# Reviewing a minibinder against a DUF3224 domain-containing protein

The target is a DUF3224 domain-containing protein from Pseudomonadota, possibly just one domain of it: MRKEILCMLLISLGLGNLAPEDANAGETVTYRGVGTFVANRSTLPLANGGAAFQMANDVVATIEPSKSGVLYGDCAGLGYADAEGEYSARTFCTFAETETDGFAIDASMEPGVGGTVKIIGGSGKWAGASGDGTLEAKSADGYGGSYNYEFRITTP

The starting design is a 91-residue helical minibinder: DAVDEFLDILDRVSPSSPGERRILRYAVRFLVKFLKSRDPDERFEDFAEVFRRAFSVFFKKSPDLLDRLIEIVEEMKDDPEAIEELEKRIS

Co-folded model of the target and the binder:
Amino acid sequence: MRKEILCMLLISLGLGNLAPEDANAGETVTYRGVGTFVANRSTLPLANGGAAFQMANDVVATIEPSKSGVLYGDCAGLGYADAEGEYSARTFCTFAETETDGFAIDASMEPGVGGTVKIIGGSGKWAGASGDGTLEAKSADGYGGSYNYEFRITTP
Amino acid sequence: DAVDEFLDILDRVSPSSPGERRILRYAVRFLVKFLKSRDPDERFEDFAEVFRRAFSVFFKKSPDLLDRLIEIVEEMKDDPEAIEELEKRIS
Repeated sequence: MRKEILCMLLISLGLGNLAPEDANAGETVTYRGVGTFVANRSTLPLANGGAAFQMANDVVATIEPSKSGVLYGDCAGLGYADAEGEYSARTFCTFAETETDGFAIDASMEPGVGGTVKIIGGSGKWAGASGDGTLEAKSADGYGGSYNYEFRITTP
Repeated sequence: DAVDEFLDILDRVSPSSPGERRILRYAVRFLVKFLKSRDPDERFEDFAEVFRRAFSVFFKKSPDLLDRLIEIVEEMKDDPEAIEELEKRIS
């Protein structure tokens, strides 16, 4: 049901904001907050002694600056742990602040680097958005967690 | 009991739009998923911060009710039967 609702919301809202020529000099806003997530994951043991993971996460996060103050999101991704348990992952998330305003991210977790994010477009006030950011885990495991985030988002 | 009080408090707030009602429903469903997660105690402080922010728009004139709602959620995190009952009543 939630997945169907998200699909319907995206279809009904996205078509109205297909005006790519409304590009002003790029404005970059830095957004910060605390995110919480609940993870659903499937594990595939690998012949090298490691494992691959398919992940689907639900997310709710604070966001500043913002009038509404909250992001609601869903993520899909893949992770890998080697035989020693060293973990890496790539996930794609979509976030909504309102029914019309949202953005998507491409997130990577790599050993020694941590969580990095690329902003890969959006809708409403974030239409055409780009940028980058970071994720810093506060408490996390394979079933859920919390993190601090900082996203620098540029709109055209 | 905790579930009855939780739902009574939610009934006393009045979302101002259909969009706010959808957000409230989503936030309550996320709450249930969080409470059913593996280690809610370890993450409760961060969850409570996010939960308080998500619900604050509905409790602008009654911040004491939001404080009480958070207290009830903290009580429910240690009560699996209450969590299951809440899940059934919001489905």

The site is mostly strand surface. Target V34, T36, V38, V60, V70 and Y72 offer room for packing, alongside acidic D58, E64 and E99 and the stretch from K138 to S146. The binder meets it with helices 2 and 3 and the loop between them.

Every structure and binding effect here is computed, not measured. Each step mutates the best design so far, called the reference, and is compared with it.

## 1. R43H

Binder R43, in helix 3, forms a salt bridge with target D141, hydrogen-bonds to the G144 backbone and packs against G144 and G145. R43H is a probable improvement in predicted binding and becomes the reference.

H43 gives up the salt bridge but keeps the glycine contacts, packs on target S139 and A140, and hydrogen-bonds to the side chain and backbone of S139. Binder F34 also gains contact with target V38. A compact polar ring seems to suit this stretch of exposed backbone better than a long, flexible arginine.

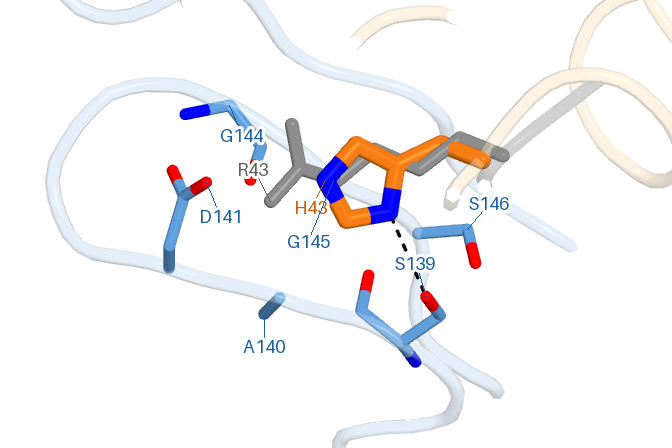
R43H beside target S139, A140, D141 and G144, with the old side chain gray, the new one orange and target residues blue. Each close-up shows one of several predicted models, with close polar atoms joined by dashes; only those that persist from model to model count as bonds in the text.

## 2. F30H

Binder F30, in helix 2, lies across target T36, F37, V38, D58, V59 and V60. For the F30H variant, we'd expect weaker binding than the reference's, so F30 stays.

H30 hydrogen-bonds to target T36 but packs only on F37, V59 and V60. Binder F34 loses target V38, and binder H43 no longer packs on G144. In this setting, the new bond apparently does not repay the lost packing.

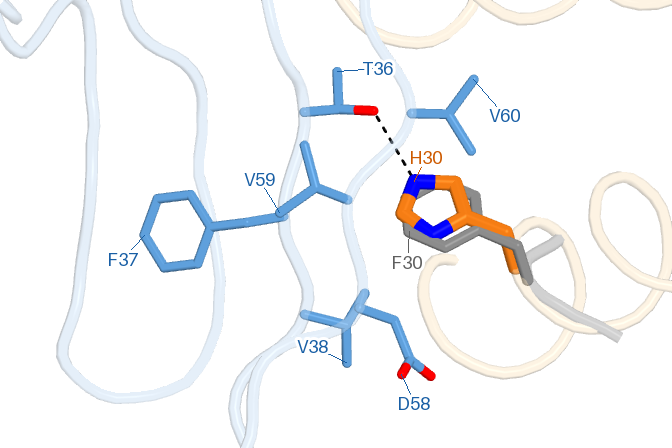
F30H with target T36, F37, V38, D58, V59 and V60.

## 3. Y26F

Binder Y26, in helix 2, packs on target Y72 and hydrogen-bonds to the G73 backbone. The predicted binding call for Y26F is a loss, and the reference stands.

F26 still packs on target Y72 but has no hydroxyl to offer G73. The likely cost is a hydrogen bond removed with no new contact to replace it.

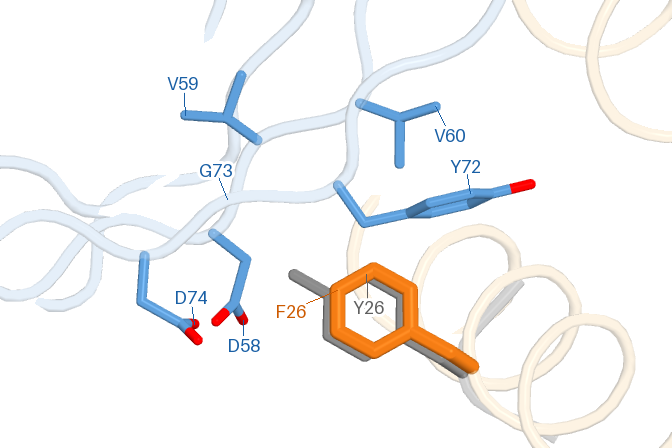
Y26F near target V60, Y72, G73 and D74.

## 4. A54L

Binder A54, in helix 3, rests on target V70. Predicted affinity is compromised with A54L, so alanine is kept.

L54 reaches target V60 as well as V70, but binder E42 and H43 lose backbone hydrogen bonds with target S139, and binder F34 leaves V38. The extra bulk may shift the helix enough to loosen its other end.

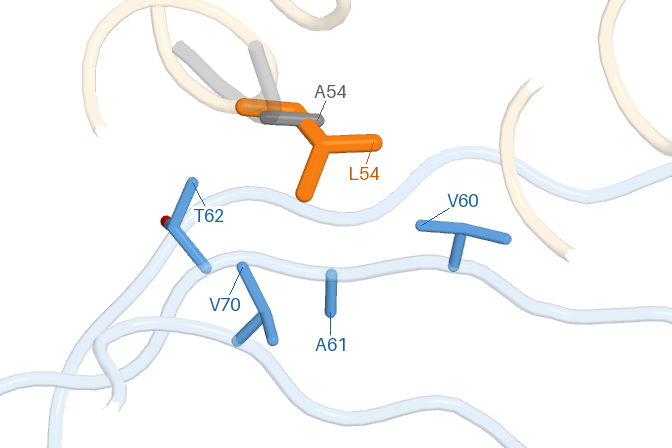
A54L near target V60, T62 and V70, with the old binder laid onto the new pose.

## 5. S37L

Binder S37, in the loop between helices 2 and 3, only grazes target Y143. S37L is a probable improvement in modelled binding and is carried forward.

L37 packs on target Y143 and G144. Leucine presumably covers nonpolar surface on the tyrosine ring that serine is too short and polar to use.

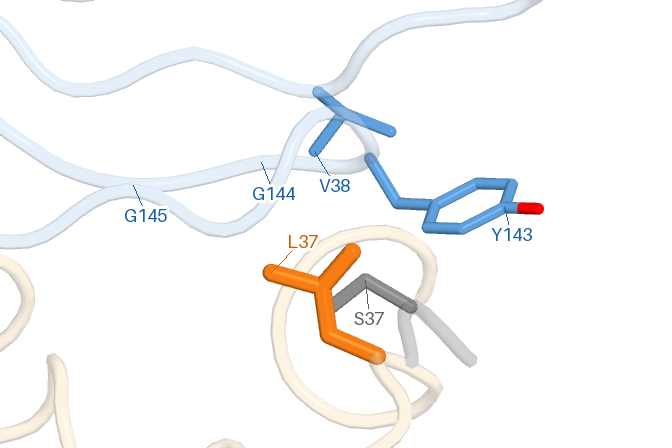
S37L beside target V38, Y143 and G144.

## 6. R53H

Binder R53, in helix 3, packs on target T62 and V70 and forms a salt bridge with E64. We'd expect R53H to bind on par with the reference, which remains in place.

H53 keeps only the contact with target T62. Losing the rest at no evident cost suggests that the salt bridge contributes little, as is common for exposed charge pairs.

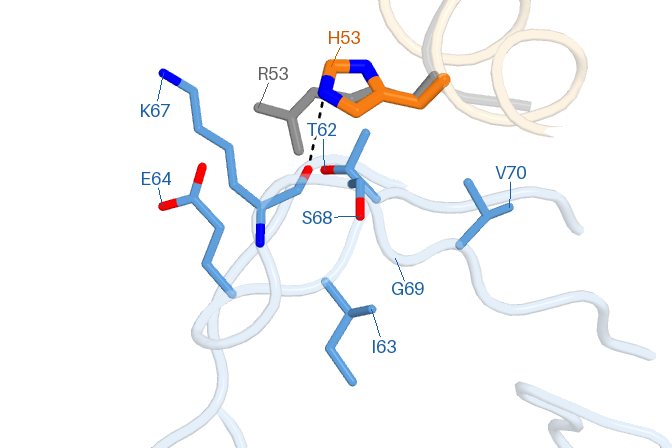
R53H with target T62, E64 and V70.

## 7. E42F, R53D and A54N

All three positions lie in binder helix 3. E42 brushes target S139, R53 contacts T62, V70 and E64, and A54 sits on V70. The predicted call for E42F, R53D and A54N together is a large loss, and none is kept.

The variant has no reliable pose from which to read contacts. An aspartate near target E64 could be repelled, and asparagine is a polar partner for V70, but the blame cannot be assigned to any one mutation.

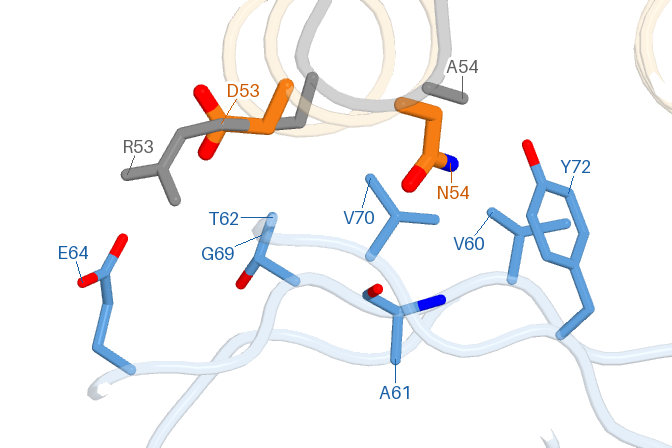
R53D and A54N near target T62, E64 and V70, with the variant laid onto the earlier design's pose.

## 8. I23F

Binder I23, in helix 2, packs on target Y72 alone. Predicted affinity improves with I23F, making it the new reference.

F23 spans target Y72, A96 and T98. Nearby, binder Y26 gains packing on target V60 and hydrogen bonds to D74 and the V59 backbone. The larger ring probably fills space that isoleucine leaves open, and may settle this part of the helix against the strands.

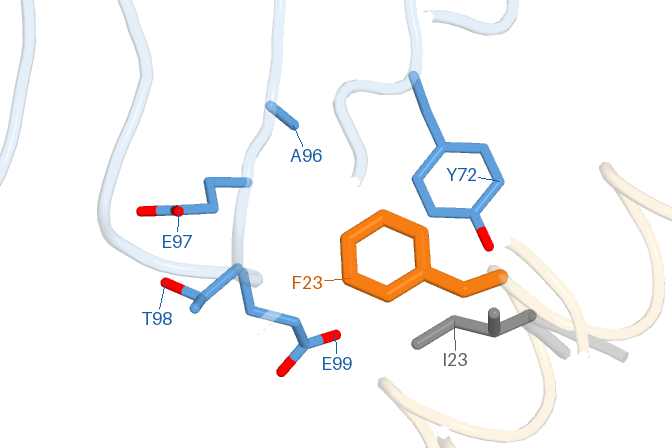
I23F with target Y72, A96, E97 and T98.

## 9. Y26Q, E42T and F47H

Binder Y26 packs on target V60 and Y72 and hydrogen-bonds to V59, G73 and D74. In helix 3, binder E42 and F47 lightly touch target S139 and T36, respectively. Y26Q, E42T and F47H together are a probable severe impairment of modelled binding and are dropped.

Q26 retains only target Y72, T42 still just brushes S139, and H47 packs on T36 and G145. Binder H43 gains a hydrogen bond to target D141, while binder F34 and R53 lose V38 and G69. Losing the ring at 26 is a plausible cause, though it is not tested alone.

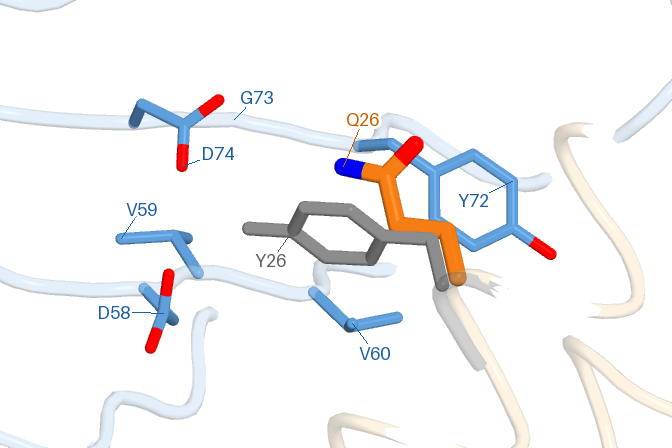
Y26Q near target V59, V60, Y72, G73 and D74.

## 10. F34H, D46W and V50L

Binder F34, in helix 2, packs on target V38. In helix 3, D46 lies against target V34, forms a salt bridge with K138 and hydrogen-bonds to S146, while V50 packs on T36, V60 and A61. With F34H, D46W and V50L, we'd expect far weaker binding, so the reference is unchanged.

No trustworthy pose emerges. Tryptophan cannot reproduce the aspartate's salt bridge, and two larger side chains a helical turn apart may crowd the strands, but their effects are not separated here.

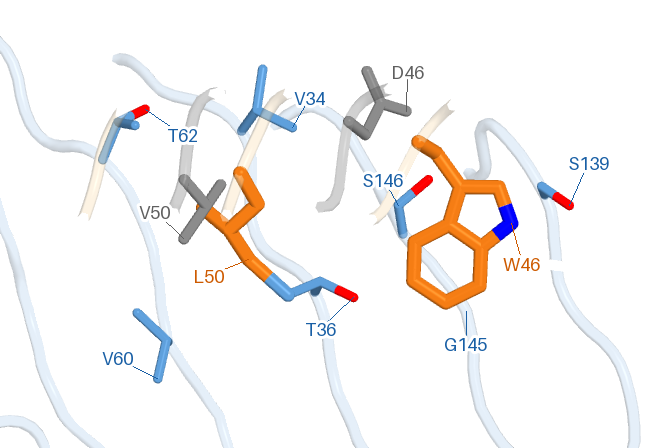
V50L and D46W with target V34, T36, V60 and S146.

## 11. F30H

F30H is now made in a binder carrying L37 and F23, where F30 still covers target T36 to V38 and D58 to V60. The predicted call is no change, and F30 stays.

H30 hydrogen-bonds to both the side chain and backbone of target T36, and packs on F37, D58, V59 and V60. Binder F47 gains packing on T36, and binder R53 bonds to the G69 backbone. These additions may explain why a mutation that costs something in step 2 breaks even here.

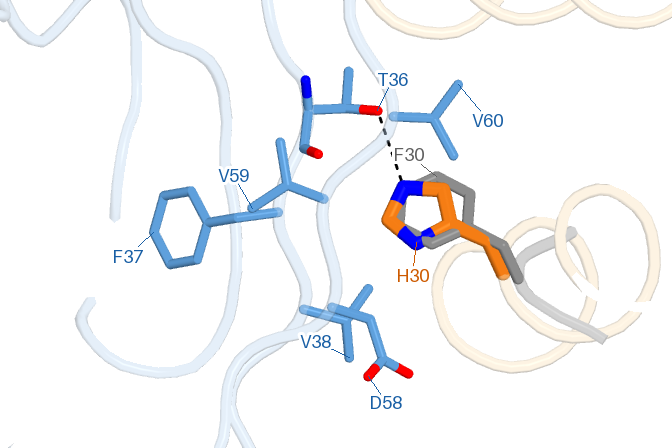
F30H among target T36, F37, D58, V59 and V60.

## 12. D64E

Binder D64, in helix 4, has no lasting contact with the target. Predicted affinity is essentially unaltered by D64E, which is not adopted.

The glutamate makes no steady contact either. Keeping the same charge at a position off the interface would be expected to matter little.

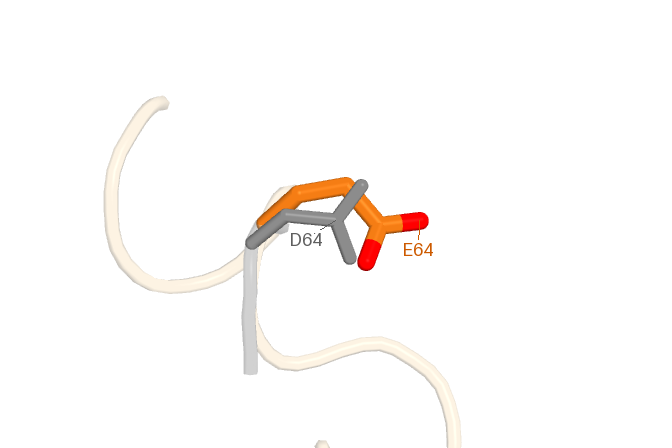
D64E, with no target residue close enough to be drawn.

## 13. V50L

Binder V50 packs on target T36, V60 and A61. V50L, this time alone, is a probable severe impairment of modelled binding, and valine is retained.

L50 keeps those contacts and adds target T62, while binder E42 and H43 gain backbone hydrogen bonds with S139. The contacts do not explain the loss. Leucine may simply fit this central spot poorly, which would also be consistent with step 10.

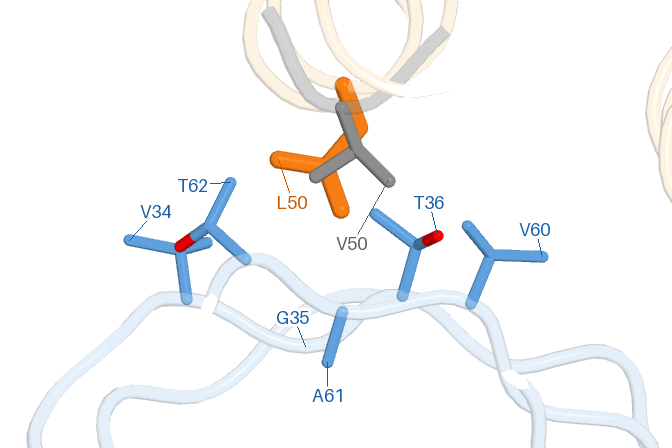
V50L with target T36, V60, A61 and T62.

## 14. F30L, K33H and V57K

Binder F30 covers the patch around target T36 and V60, K33 packs on V38 and forms a salt bridge with D58, and V57 grazes S68. For F30L, K33H and V57K together, we'd expect binding far weaker than the reference's, and all are discarded.

L30 loses target T36, H33 loses the salt bridge, and K57 only skims Y72 and E97. Binder S17 and A54 gain hydrogen bonds to target E99 and Y72, but R22 loses its E99 salt bridge and Y26 loses V59 and V60. Helix 2 appears less well seated, with no single mutation clearly responsible.

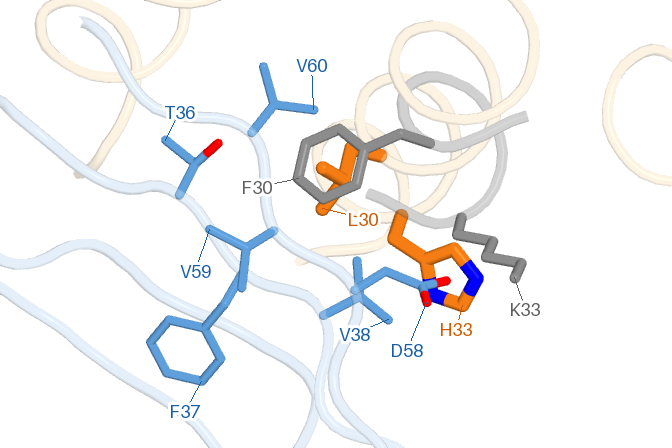
F30L and K33H near target T36, V38, D58 and V60.

## 15. Y26F, R38P and R53K

Binder Y26 packs on target V60 and Y72 and hydrogen-bonds to V59, G73 and D74. R38, in the binder's loop, has no steady contact, and R53 packs on target T62, G69 and V70 and pairs with E64. The predicted call for Y26F, R38P and R53K is a gain, and all three enter the reference.

F26 loses the hydrogen bonds but packs on target D58, V60 and Y72, more broadly than in step 3. P38 packs on target Y143 and may stiffen the loop. K53 keeps the packing without the salt bridge, echoing step 6 on that bridge's small role. Binder E42 and H43 gain hydrogen bonds to target S139 and D141. The gain belongs to the set and does not show that Y26F itself helps.

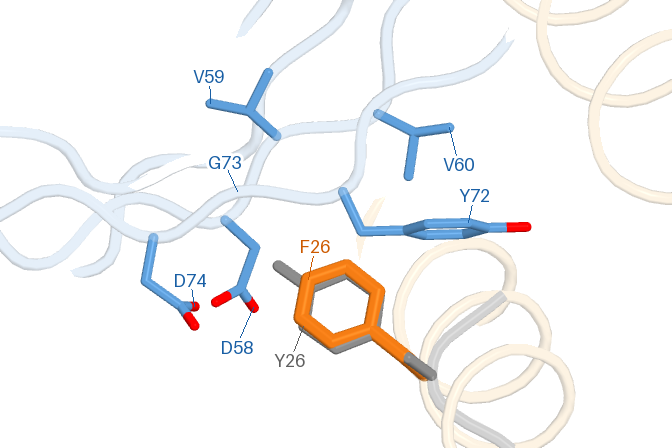
Y26F with target D58, V60, Y72 and D74.

## 16. F30H, F58Y and I83A

Binder F30 still covers target T36 to V38 and D58 to V60. Binder F58, in helix 3, brushes target Y72, and I83, in helix 5, has no steady contact. Predicted affinity improves with F30H, F58Y and I83A, and the set is carried forward.

H30 makes the same contacts as in step 11, while Y58 and A83 make no lasting ones. Binder K33 gains packing on target D58, and F47 on T36 and V38. Binder F34, E42 and V50 lose contacts with target V38, S139 and A61, respectively. Histidine may suit this partly polar patch in the present background, but it gives no gain alone in steps 2 and 11, and the other mutations could act indirectly.

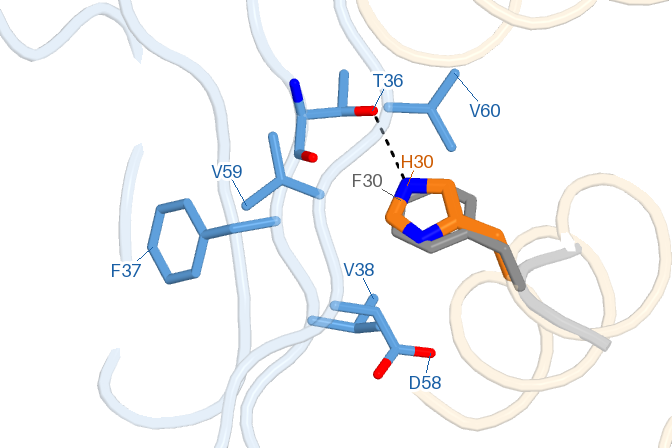
F30H against target T36, F37, D58, V59 and V60.

## 17. F34Y, L37F and F47L

Binder F34 now barely reaches target V38, L37 packs on Y143 and G144, and F47 packs on T36, V38 and G145. F34Y, L37F and F47L together are a probable severe impairment of modelled binding, so the reference holds.

Y34 packs on target T36 and V38 and hydrogen-bonds to the G145 backbone, and binder F37 adds V38. L47, however, only grazes T36, and binder F23 and K33 lose packing on target E97 and D58. The larger rings may crowd the area that F47 vacates, though none of these mutations is isolated.

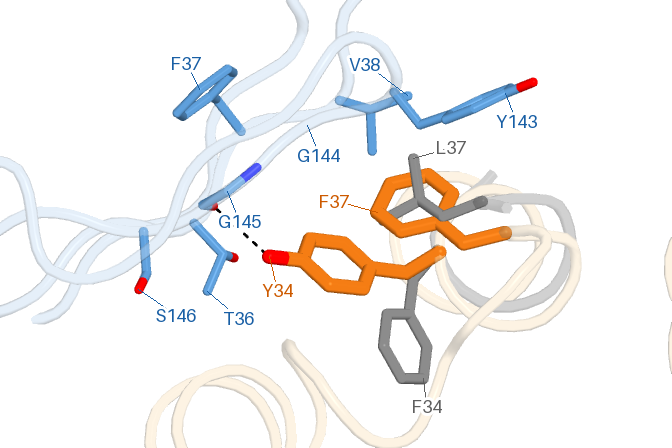
L37F and F34Y near target T36, V38, Y143 and G145.

## 18. F23I

Binder F23 packs on target Y72, A96, E97 and T98. For F23I, which restores the starting residue, we'd expect weaker binding than the reference's, and F23 stays.

I23 touches only target Y72. This mirrors step 8 and supports the inference that the ring's reach toward A96 and T98 is valuable.

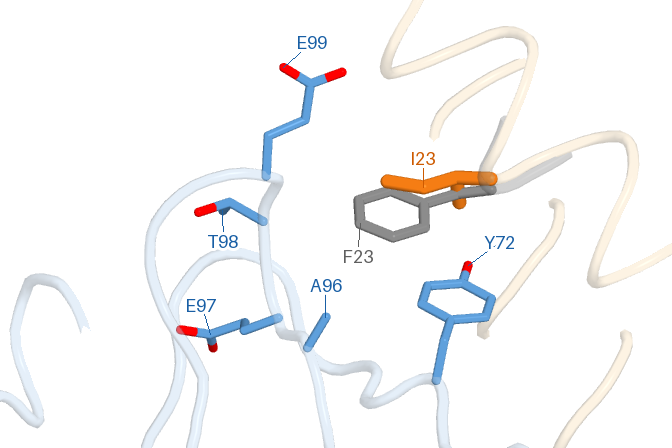
F23I beside target Y72, A96, E97 and T98.

## The overall best design

The best design comes from step 16 and carries I23F, Y26F, F30H, S37L, R38P, R43H, R53K, F58Y and I83A. It is predicted to bind far better than the start, with a confidently modelled interface.

Its sequence is: DAVDEFLDILDRVSPSSPGERRFLRFAVRHLVKFLKLPDPDEHFEDFAEVFRKAFSVYFKKSPDLLDRLIEIVEEMKDDPEAAEELEKRIS

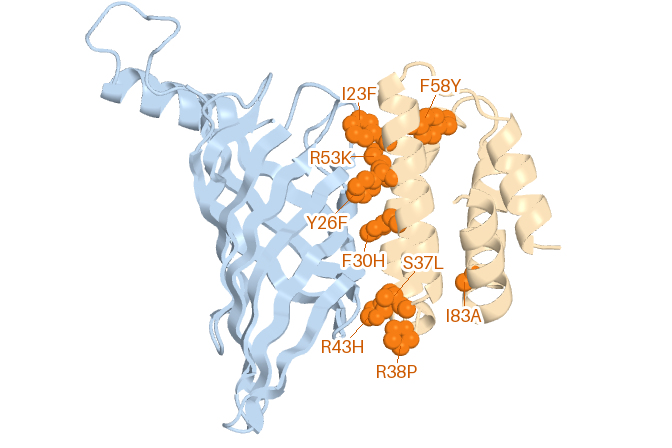
The final complex, with the target pale blue, the binder pale orange and the side chains that differ from the start as orange spheres.

## What this target wants from a binder

The predictions favor phenylalanine at binder position 23, reaching from target Y72 to A96 and T98, leucine at 37 against Y143 and G144, and histidine at 43 along S139 to G145. Each is supported by a single mutation.

They also lean toward rings at binder 26, over target V60 and Y72, and at 30, beside T36, although the choice of ring depends on the background. Binder F47 on target T36 and V38, and P38 on Y143, fit the model but are never tested alone. Nor are the salt bridges from binder R22, K33 and D46 to target E99, D58 and K138, which persist in the best design. The bridge from binder 53 to target E64 looks dispensable.

Where helix 3 meets target V60 and V70, the predictions favor small nonpolar side chains, valine at binder 50 and alanine at 54. Avoid leucine at either, especially 50, where it adds contact yet sharply lowers predicted binding. Be cautious, too, about removing the rings at binder 26, 30 and 47 or placing an acid near target E64, since these changes appear only in combinations predicted to fare much worse.